# Mutations at the interface between a nanobody and a DjlA-domain protein

The target is a co-chaperone DjlA N-terminal domain-containing protein from Rhodothermales, possibly represented by a single domain: MIERDFLLRQVHQLAQVLAAVIGRRGEGDHVEAEEALAEGLQSTLGVRLDRLRAMSRPEVTALVSEDGAVSAEKAVALADVLSEDAEAEGRVRARWLYEAALAVGGPVPFDVQARLDALPEG

The starting binder is a 118-residue nanobody (VHH): QVQLQESGGGLVQPGGSLRLSCIASGRTGDINQMGWFRQVPGKERTFVSGIILSVGRKYYVNSVKGRFTISRDRAKNTVYLQMNSLKPEDTAVYYCAASGFYDYYTYWGQGTQVTVSS

Predicted structure:
Amino acid sequence: MIERDFLLRQVHQLAQVLAAVIGRRGEGDHVEAEEALAEGLQSTLGVRLDRLRAMSRPEVTALVSEDGAVSAEKAVALADVLSEDAEAEGRVRARWLYEAALAVGGPVPFDVQARLDALPEG
Amino acid sequence: QVQLQESGGGLVQPGGSLRLSCIASGRTGDINQMGWFRQVPGKERTFVSGIILSVGRKYYVNSVKGRFTISRDRAKNTVYLQMNSLKPEDTAVYYCAASGFYDYYTYWGQGTQVTVSS
């Protein structure tokens, strides 16, 4: 089994979740945006949104790790999704995931610091 | 393959404006992220601004927020960087970059010089 192919599929699924959440919010369908977020996370990661909002930093970091190493791509993809959570608890986890991606070092798609800085206070 | 071509650089006084363009050609259907980096001689390229093409989310490094605006024209496969209120510290070679979904930047332009001086 090629673990990179599985990783890329998960990353693409998270990108689709992000697009669905943003699309629903752009249409004013905030309840449906919440449902798209919850369904997308369950389908992609097998994790309930309310559980993810309660995870510790090590727990949420483990969701984006392979063999004990953080995948920067997956961390940023999940953080982008959680940055759209209406609840502050989701956005806290997005912050932790961006920080985890920065700590890996090496190249990432966009400057993760800019994404982290774009998060609302709170 | 995708080719990126920057244009719009030049010499400008502090407080002035420039608009950079980046035209993508080739197999552009695979790109989902485009952005701008800049490089001062002897230093690494640093991120300036980026856009996720599928959803239109835009990002900026803090030093350019409120002064630079990234935008796109889907029909022309072109991304723009409007640079206002330019400062001497904005002097650099500006590079356009592109990638697929959450990939490392795979495609780079040749760069365009921006010089801000009295």

The site comprises several target helices and a loop running from Pro107 to Asp111. In the starting model, binder Gln33 in CDR1 and framework residue Phe47 meet this loop around target Phe110. CDR2 lies against helical residues, including target Ile22, Glu84 and Arg115, while CDR3 reaches both the helix bearing Val11 and the start of the loop.

Numbering is sequential along each chain and follows no antibody scheme. All structures and binding outcomes here are computed rather than measured.

## CDR3 and CDR2 against the target helices

Carrying Tyr102Pro in CDR3, the first candidate is predicted to be a stronger binder than the starting design. Tyr102 rests on target Val11, whereas the proline meets Leu8. Neighbouring binder Phe101 leaves target His12 and gains Leu8 and Val11, although binder Arg57 loses its hydrogen bonds to target Ser83 and the Asp80 backbone. Proline restricts the backbone and may hold CDR3 in a shape suited to this nonpolar helix face. This candidate becomes the working design.

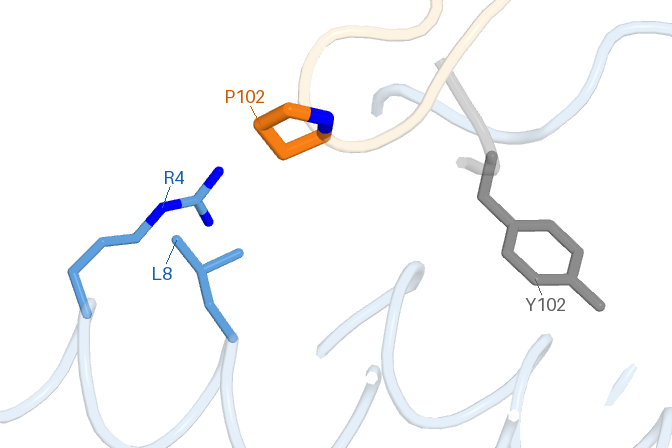
Tyr102Pro near target Arg4 and Leu8, with the old binder laid onto the new pose, the old side chain in gray, the new one in orange and target residues in blue. Here and below, any dashes link polar atoms that lie close in one sampled model; the description keeps to bonds found in a majority of the models.

Predicted binding by the CDR2 variant Tyr59Arg falls far behind that of the working design. The tyrosine lies against target Ala114, Arg115 and Ala118, which the arginine only grazes. Losing a broad ring over the alanines, and bringing positive charge near Arg115, probably outweighs a new salt bridge between binder Arg57 and target Asp80. Tyr59 stays.

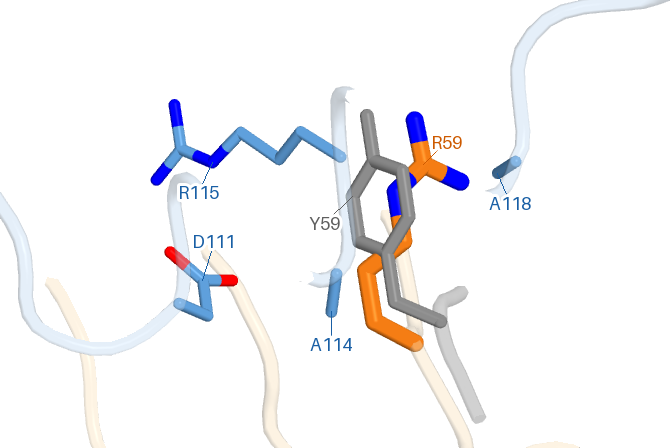
Tyr59Arg with target Asp111, Ala114, Arg115 and Ala118.

It would seem that Tyr59Phe leaves computed affinity about where it was. Phenylalanine covers the same target residues as tyrosine, and binder Arg57 regains its hydrogen bond to target Ser83. Together with the arginine result, this suggests that the aromatic ring does the work and the hydroxyl is dispensable. The working design keeps tyrosine.

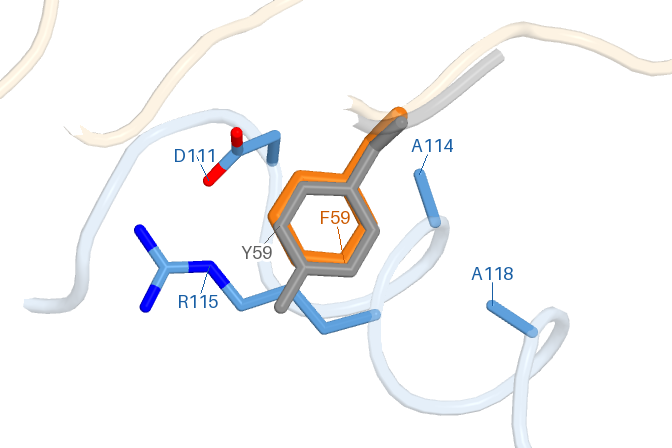
Tyr59Phe with target Asp111, Ala114, Arg115 and Ala118.

## The surface around target Phe110 and Arg115

The modelled effect of Ser99Tyr, in CDR3, is to reduce binding relative to the working design. Serine touches target Phe110; tyrosine also reaches Val108 and Pro109 and hydrogen-bonds to Glu73. Further contacts form with target Arg4 and Ser83, but binder Gln33 loses target Pro109, and binder Tyr104 loses Val108 and Pro109. The larger side chain appears to gain its place on the loop by displacing its neighbours. Ser99 is retained.

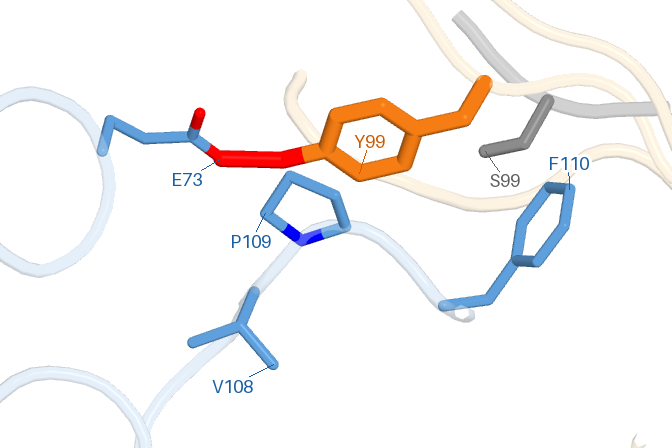
Ser99Tyr beside target Glu73, Val108, Pro109 and Phe110.

With Met34Ile in CDR1, the nanobody is expected to bind more weakly than the working design. Both methionine and isoleucine make only marginal contact with target Phe110, so the contacts do not explain the difference. An effect on the nanobody's internal packing is possible. The mutation is dropped.

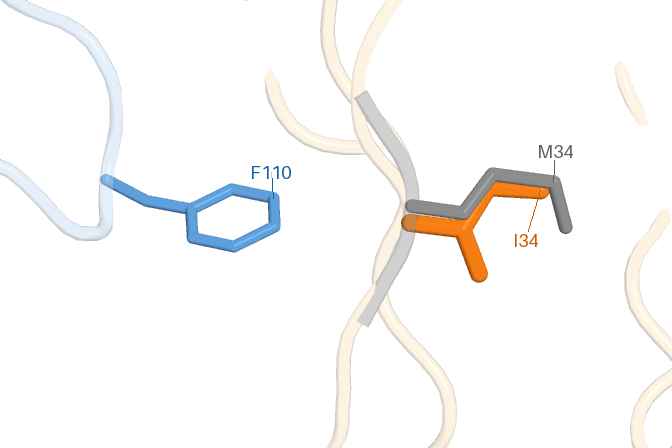
Met34Ile and target Phe110.

Computed binding by the CDR1 variant Gln33Phe trails that of the working design by a wide margin. In the working design, Gln33 sits against target Pro109 and Phe110 and hydrogen-bonds to Asp111 and the Phe110 backbone. The phenylalanine candidate cannot be placed reliably on the target, so its contacts are unknown. A bulky ring unable to form these hydrogen bonds is plausibly a poor match for the loop's polar groups. Gln33 stays.

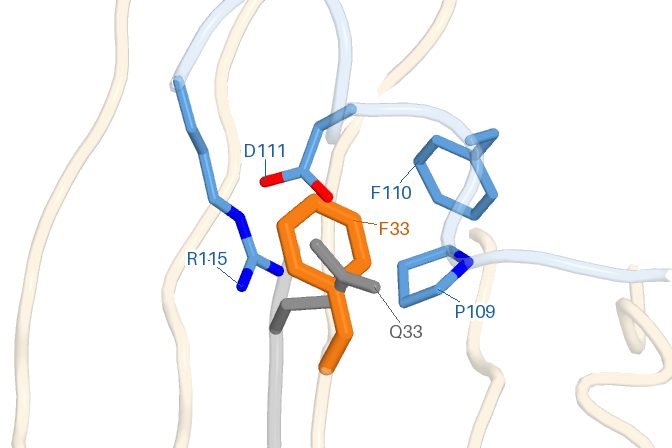
Gln33Phe with target Pro109, Phe110, Asp111 and Arg115.

Ile52Glu, in CDR2, appears to leave predicted affinity higher than that of the working design. Isoleucine leans on target Arg115, whereas glutamate hardly reaches it, and no salt bridge between them is seen. Meanwhile, binder Arg57 recovers its hydrogen bonds to target Ser83 and the Asp80 backbone. The benefit may come from better positioning of Arg57 or from longer-range attraction to the positive Arg115. Glu52 joins Pro102 in the working design.

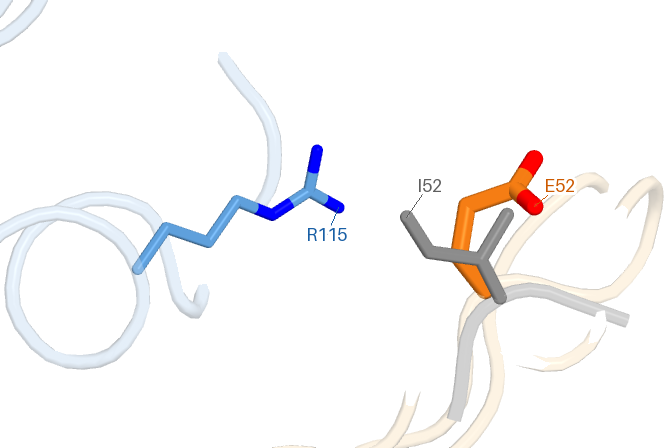
Ile52Glu and target Arg115.

What Thr106Val in CDR3 does to modelled binding is improve on the working design. Threonine only brushes target Phe110, while valine packs against it. The side chains are similar in size and shape, but valine has a methyl group in place of the hydroxyl, which probably gives the phenyl ring a more suitable nonpolar neighbour. Val106 is carried forward with Glu52 and Pro102.

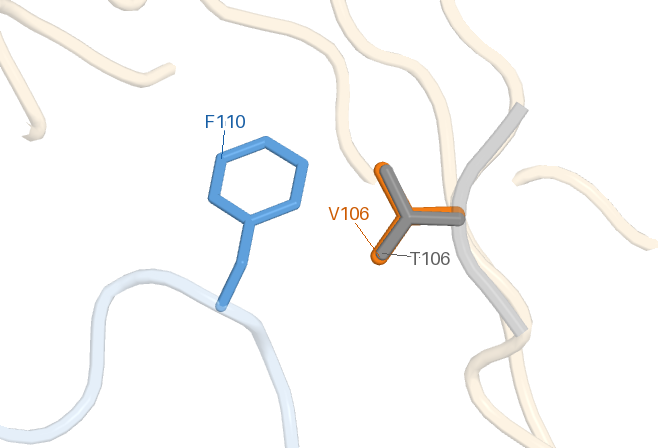
Thr106Val and target Phe110.

Carrying Gln33Ser, the candidate is predicted to be a much weaker binder than the working design. Serine still touches target Phe110 but loses Pro109 and the hydrogen bonds to Asp111 and the Phe110 backbone. CDR3 contacts also shift toward target Glu73 and Arg4, with binder Pro102 leaving Leu8. Since neither a short polar residue nor a large nonpolar one substitutes, position 33 seems to need glutamine's combination of reach and hydrogen bonding. The mutation is not kept.

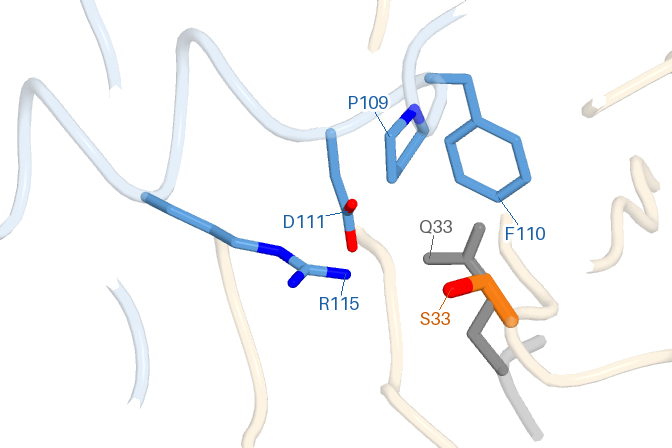
Gln33Ser with target Pro109, Phe110, Asp111 and Arg115.

Expected binding by the CDR1 variant Gly35Tyr lies far below that of the working design. Gly35 is at the very edge of contact with target Phe110, and with tyrosine the modelling finds no dependable arrangement of the complex. Glycine's lack of a side chain may leave room for the target ring, room that tyrosine would fill. Gly35 remains.

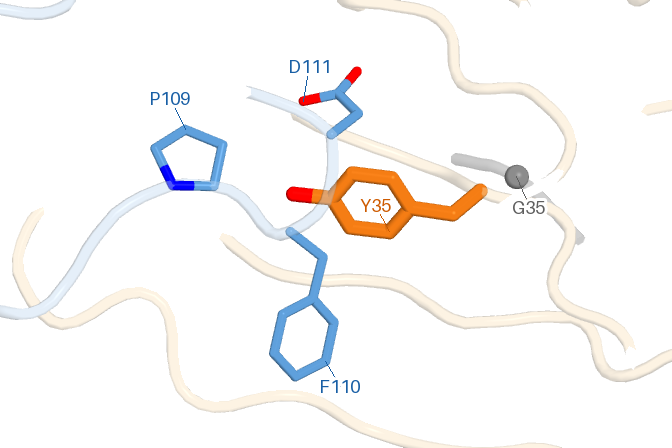
Gly35Tyr near target Pro109, Phe110 and Asp111.

## CDR3 across the Leu8 helix and the target loop

It would seem that Phe101Ile leaves computed affinity much lower than that of the working design. Phenylalanine spans target Leu8 and Val11, whereas isoleucine reaches only Leu8. New contacts of binder Pro102 with target Arg4, and of binder Tyr104 with target Glu73, do not compensate. Hydrophobicity alone appears insufficient, and the flat ring may fit this helix better than a branched chain does. Phe101 is retained.

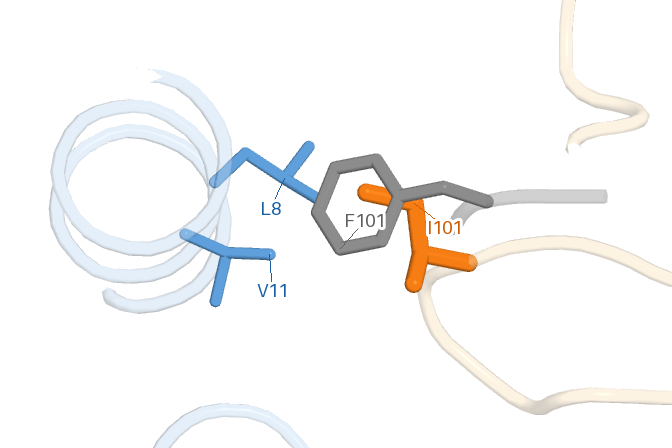
Phe101Ile with target Leu8 and Val11.

The predicted effect of Tyr104Leu is to reduce binding sharply relative to the working design. Both side chains lie along target Pro107, Val108 and Pro109, so the identity of the partners does not account for the loss. Aromatic rings often stack favorably against prolines, and leucine may touch the same stretch without reproducing that fit. The working design keeps Tyr104.

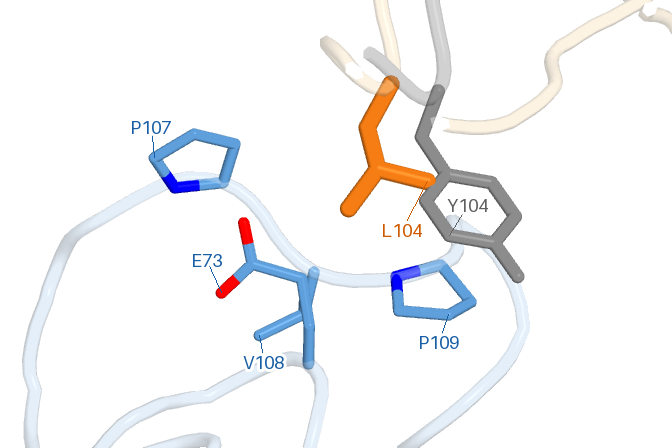
Tyr104Leu with target Glu73, Pro107, Val108 and Pro109.

With Tyr104Val, the nanobody is expected to be a far weaker binder than the working design. Where tyrosine covers target Pro107 to Pro109, the valine candidate yields no trustworthy bound structure. Valine is nonpolar but shorter even than leucine, and probably cannot replace the ring's broad surface. It is not adopted.

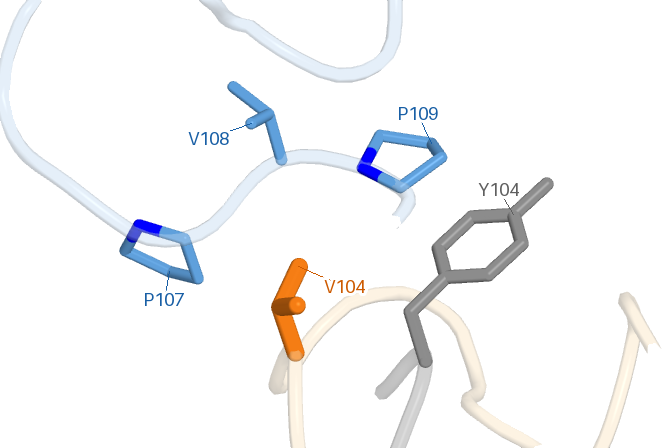
Tyr104Val with target Pro107, Val108 and Pro109.

Modelled binding by the Ala97Ser variant, altered at the base of CDR3, trails that of the working design. Alanine and serine both contact target Phe110, so no lost partner explains the result. The added hydroxyl may be unfavorable beside the phenyl ring, a reading consistent with the gain from removing a hydroxyl at binder position 106. Ala97 stays.

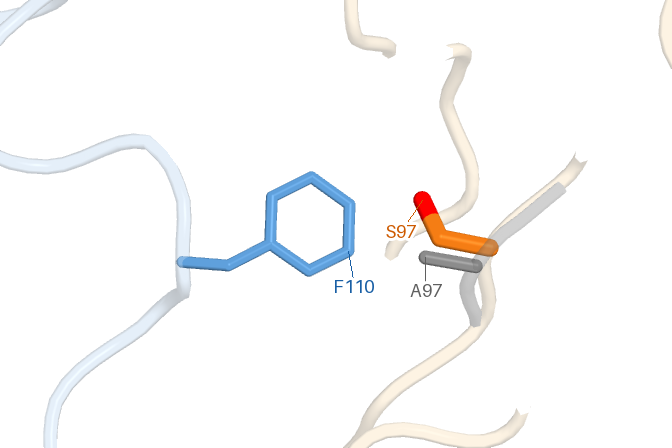
Ala97Ser and target Phe110.

Tyr104Asp appears to leave predicted affinity far lower than that of the working design. The tyrosine ring that lies on target Pro107, Val108 and Pro109 is gone, and the candidate's placement is too uncertain to assign new contacts. A short, charged side chain is probably ill suited to this nonpolar stretch, although the leucine and valine results point to loss of the ring as the shared problem. Tyr104 is again retained.

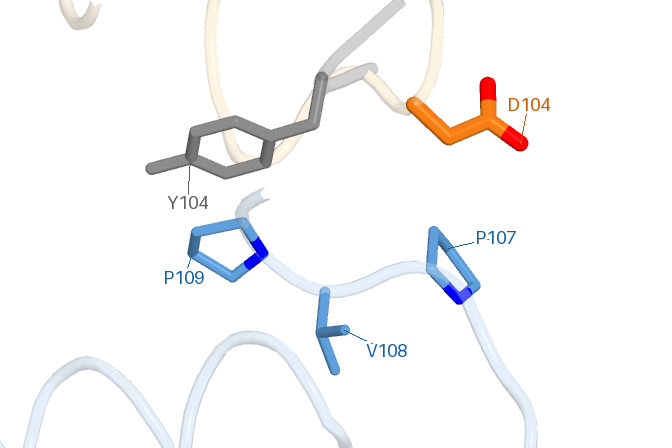
Tyr104Asp with target Pro107, Val108 and Pro109.

What Phe101Gly does to computed binding, relative to the working design, is reduce it. Glycine gives up target Leu8 and Val11 without forming any persistent contact, and binder Pro102 also loses Leu8. The penalty is nevertheless smaller than with isoleucine, which the contacts do not explain; an ill-fitting branched side chain may cost more than an absent one. Phe101 stays.

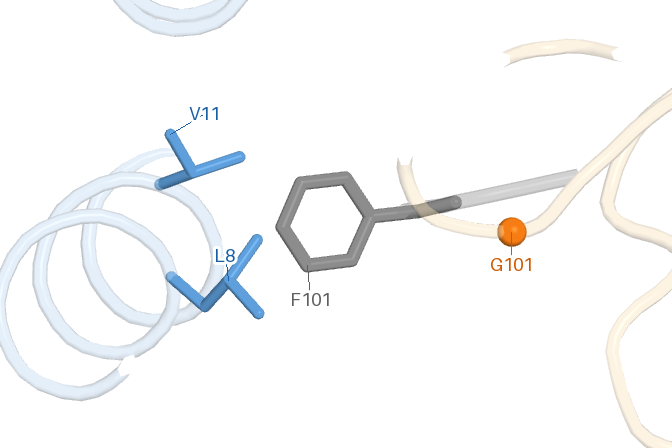
Phe101Gly with target Leu8 and Val11.

Carrying Pro102Val, the candidate is predicted to bind much more weakly than the working design. Valine touches target Leu8 as proline does, but binder Gln33 loses its hydrogen bond to target Asp111, while binder Tyr104 gains contact with target Glu73. Because proline outperforms both tyrosine and valine, its value probably lies in shaping the CDR3 backbone more than in simply touching the helix. Pro102 is kept.

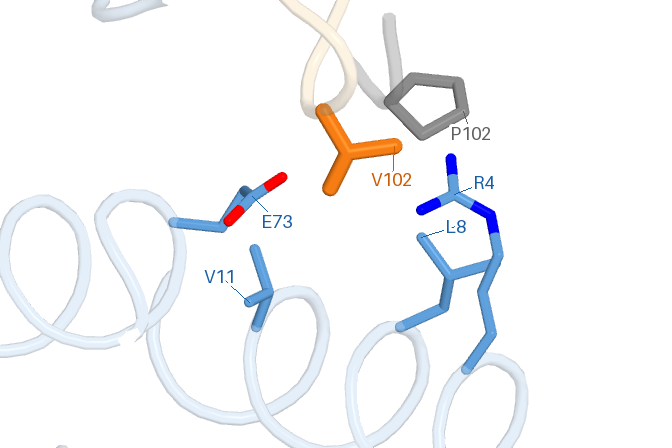
Pro102Val with target Arg4, Leu8, Val11 and Glu73.

## The whole interface

The best design combines Ile52Glu, Tyr102Pro and Thr106Val. It is predicted to bind far better than the starting nanobody, and its interface is modelled with confidence.

Final sequence: QVQLQESGGGLVQPGGSLRLSCIASGRTGDINQMGWFRQVPGKERTFVSGIELSVGRKYYVNSVKGRFTISRDRAKNTVYLQMNSLKPEDTAVYYCAASGFPDYYVYWGQGTQVTVSS

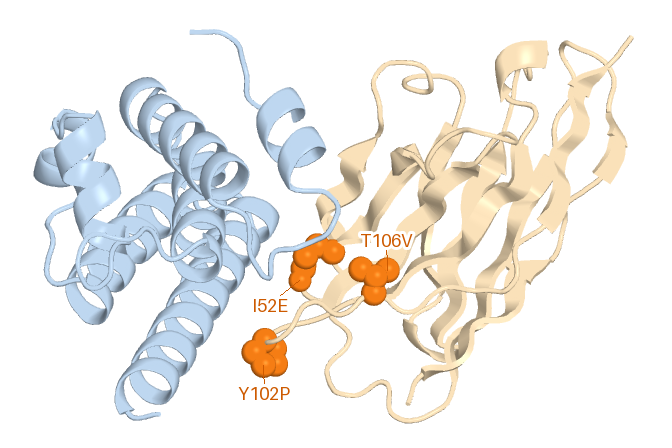
The final complex, with the target in pale blue, the binder in pale orange and the side chains changed by Ile52Glu, Tyr102Pro and Thr106Val as orange spheres.

The predictions favor a binder that surrounds target Phe110 with a close-fitting, largely nonpolar surface, here formed by binder Phe37, Phe47, Ala97, Ser99 and Val106. Small residues are preferred at binder positions 35 and 99, and methionine over isoleucine at 34. Glutamine at 33 supplies the reach and polarity to hydrogen-bond with target Asp111 and the Phe110 backbone.

In CDR3, the predictions favor an aromatic ring at 101 against target Leu8 and Val11, proline at 102, and tyrosine at 104 along target Pro107 to Pro109. In CDR2, they favor glutamate over isoleucine at 52, and either tyrosine or phenylalanine at 59 over target Ala114, Arg115 and Ala118. The final model also places binder Val55 on target Ala19 and Ile22, with salt bridges from binder Arg57 to target Glu84 and from binder Asp103 to target Arg4, although no mutation tests these positions.

The changes the predictions disfavor are nonaromatic replacements at binder positions 59, 101 and 104, loss of Gln33 or Pro102, large rings at 35 or 99, and hydroxyl groups at 97 or 106 beside target Phe110.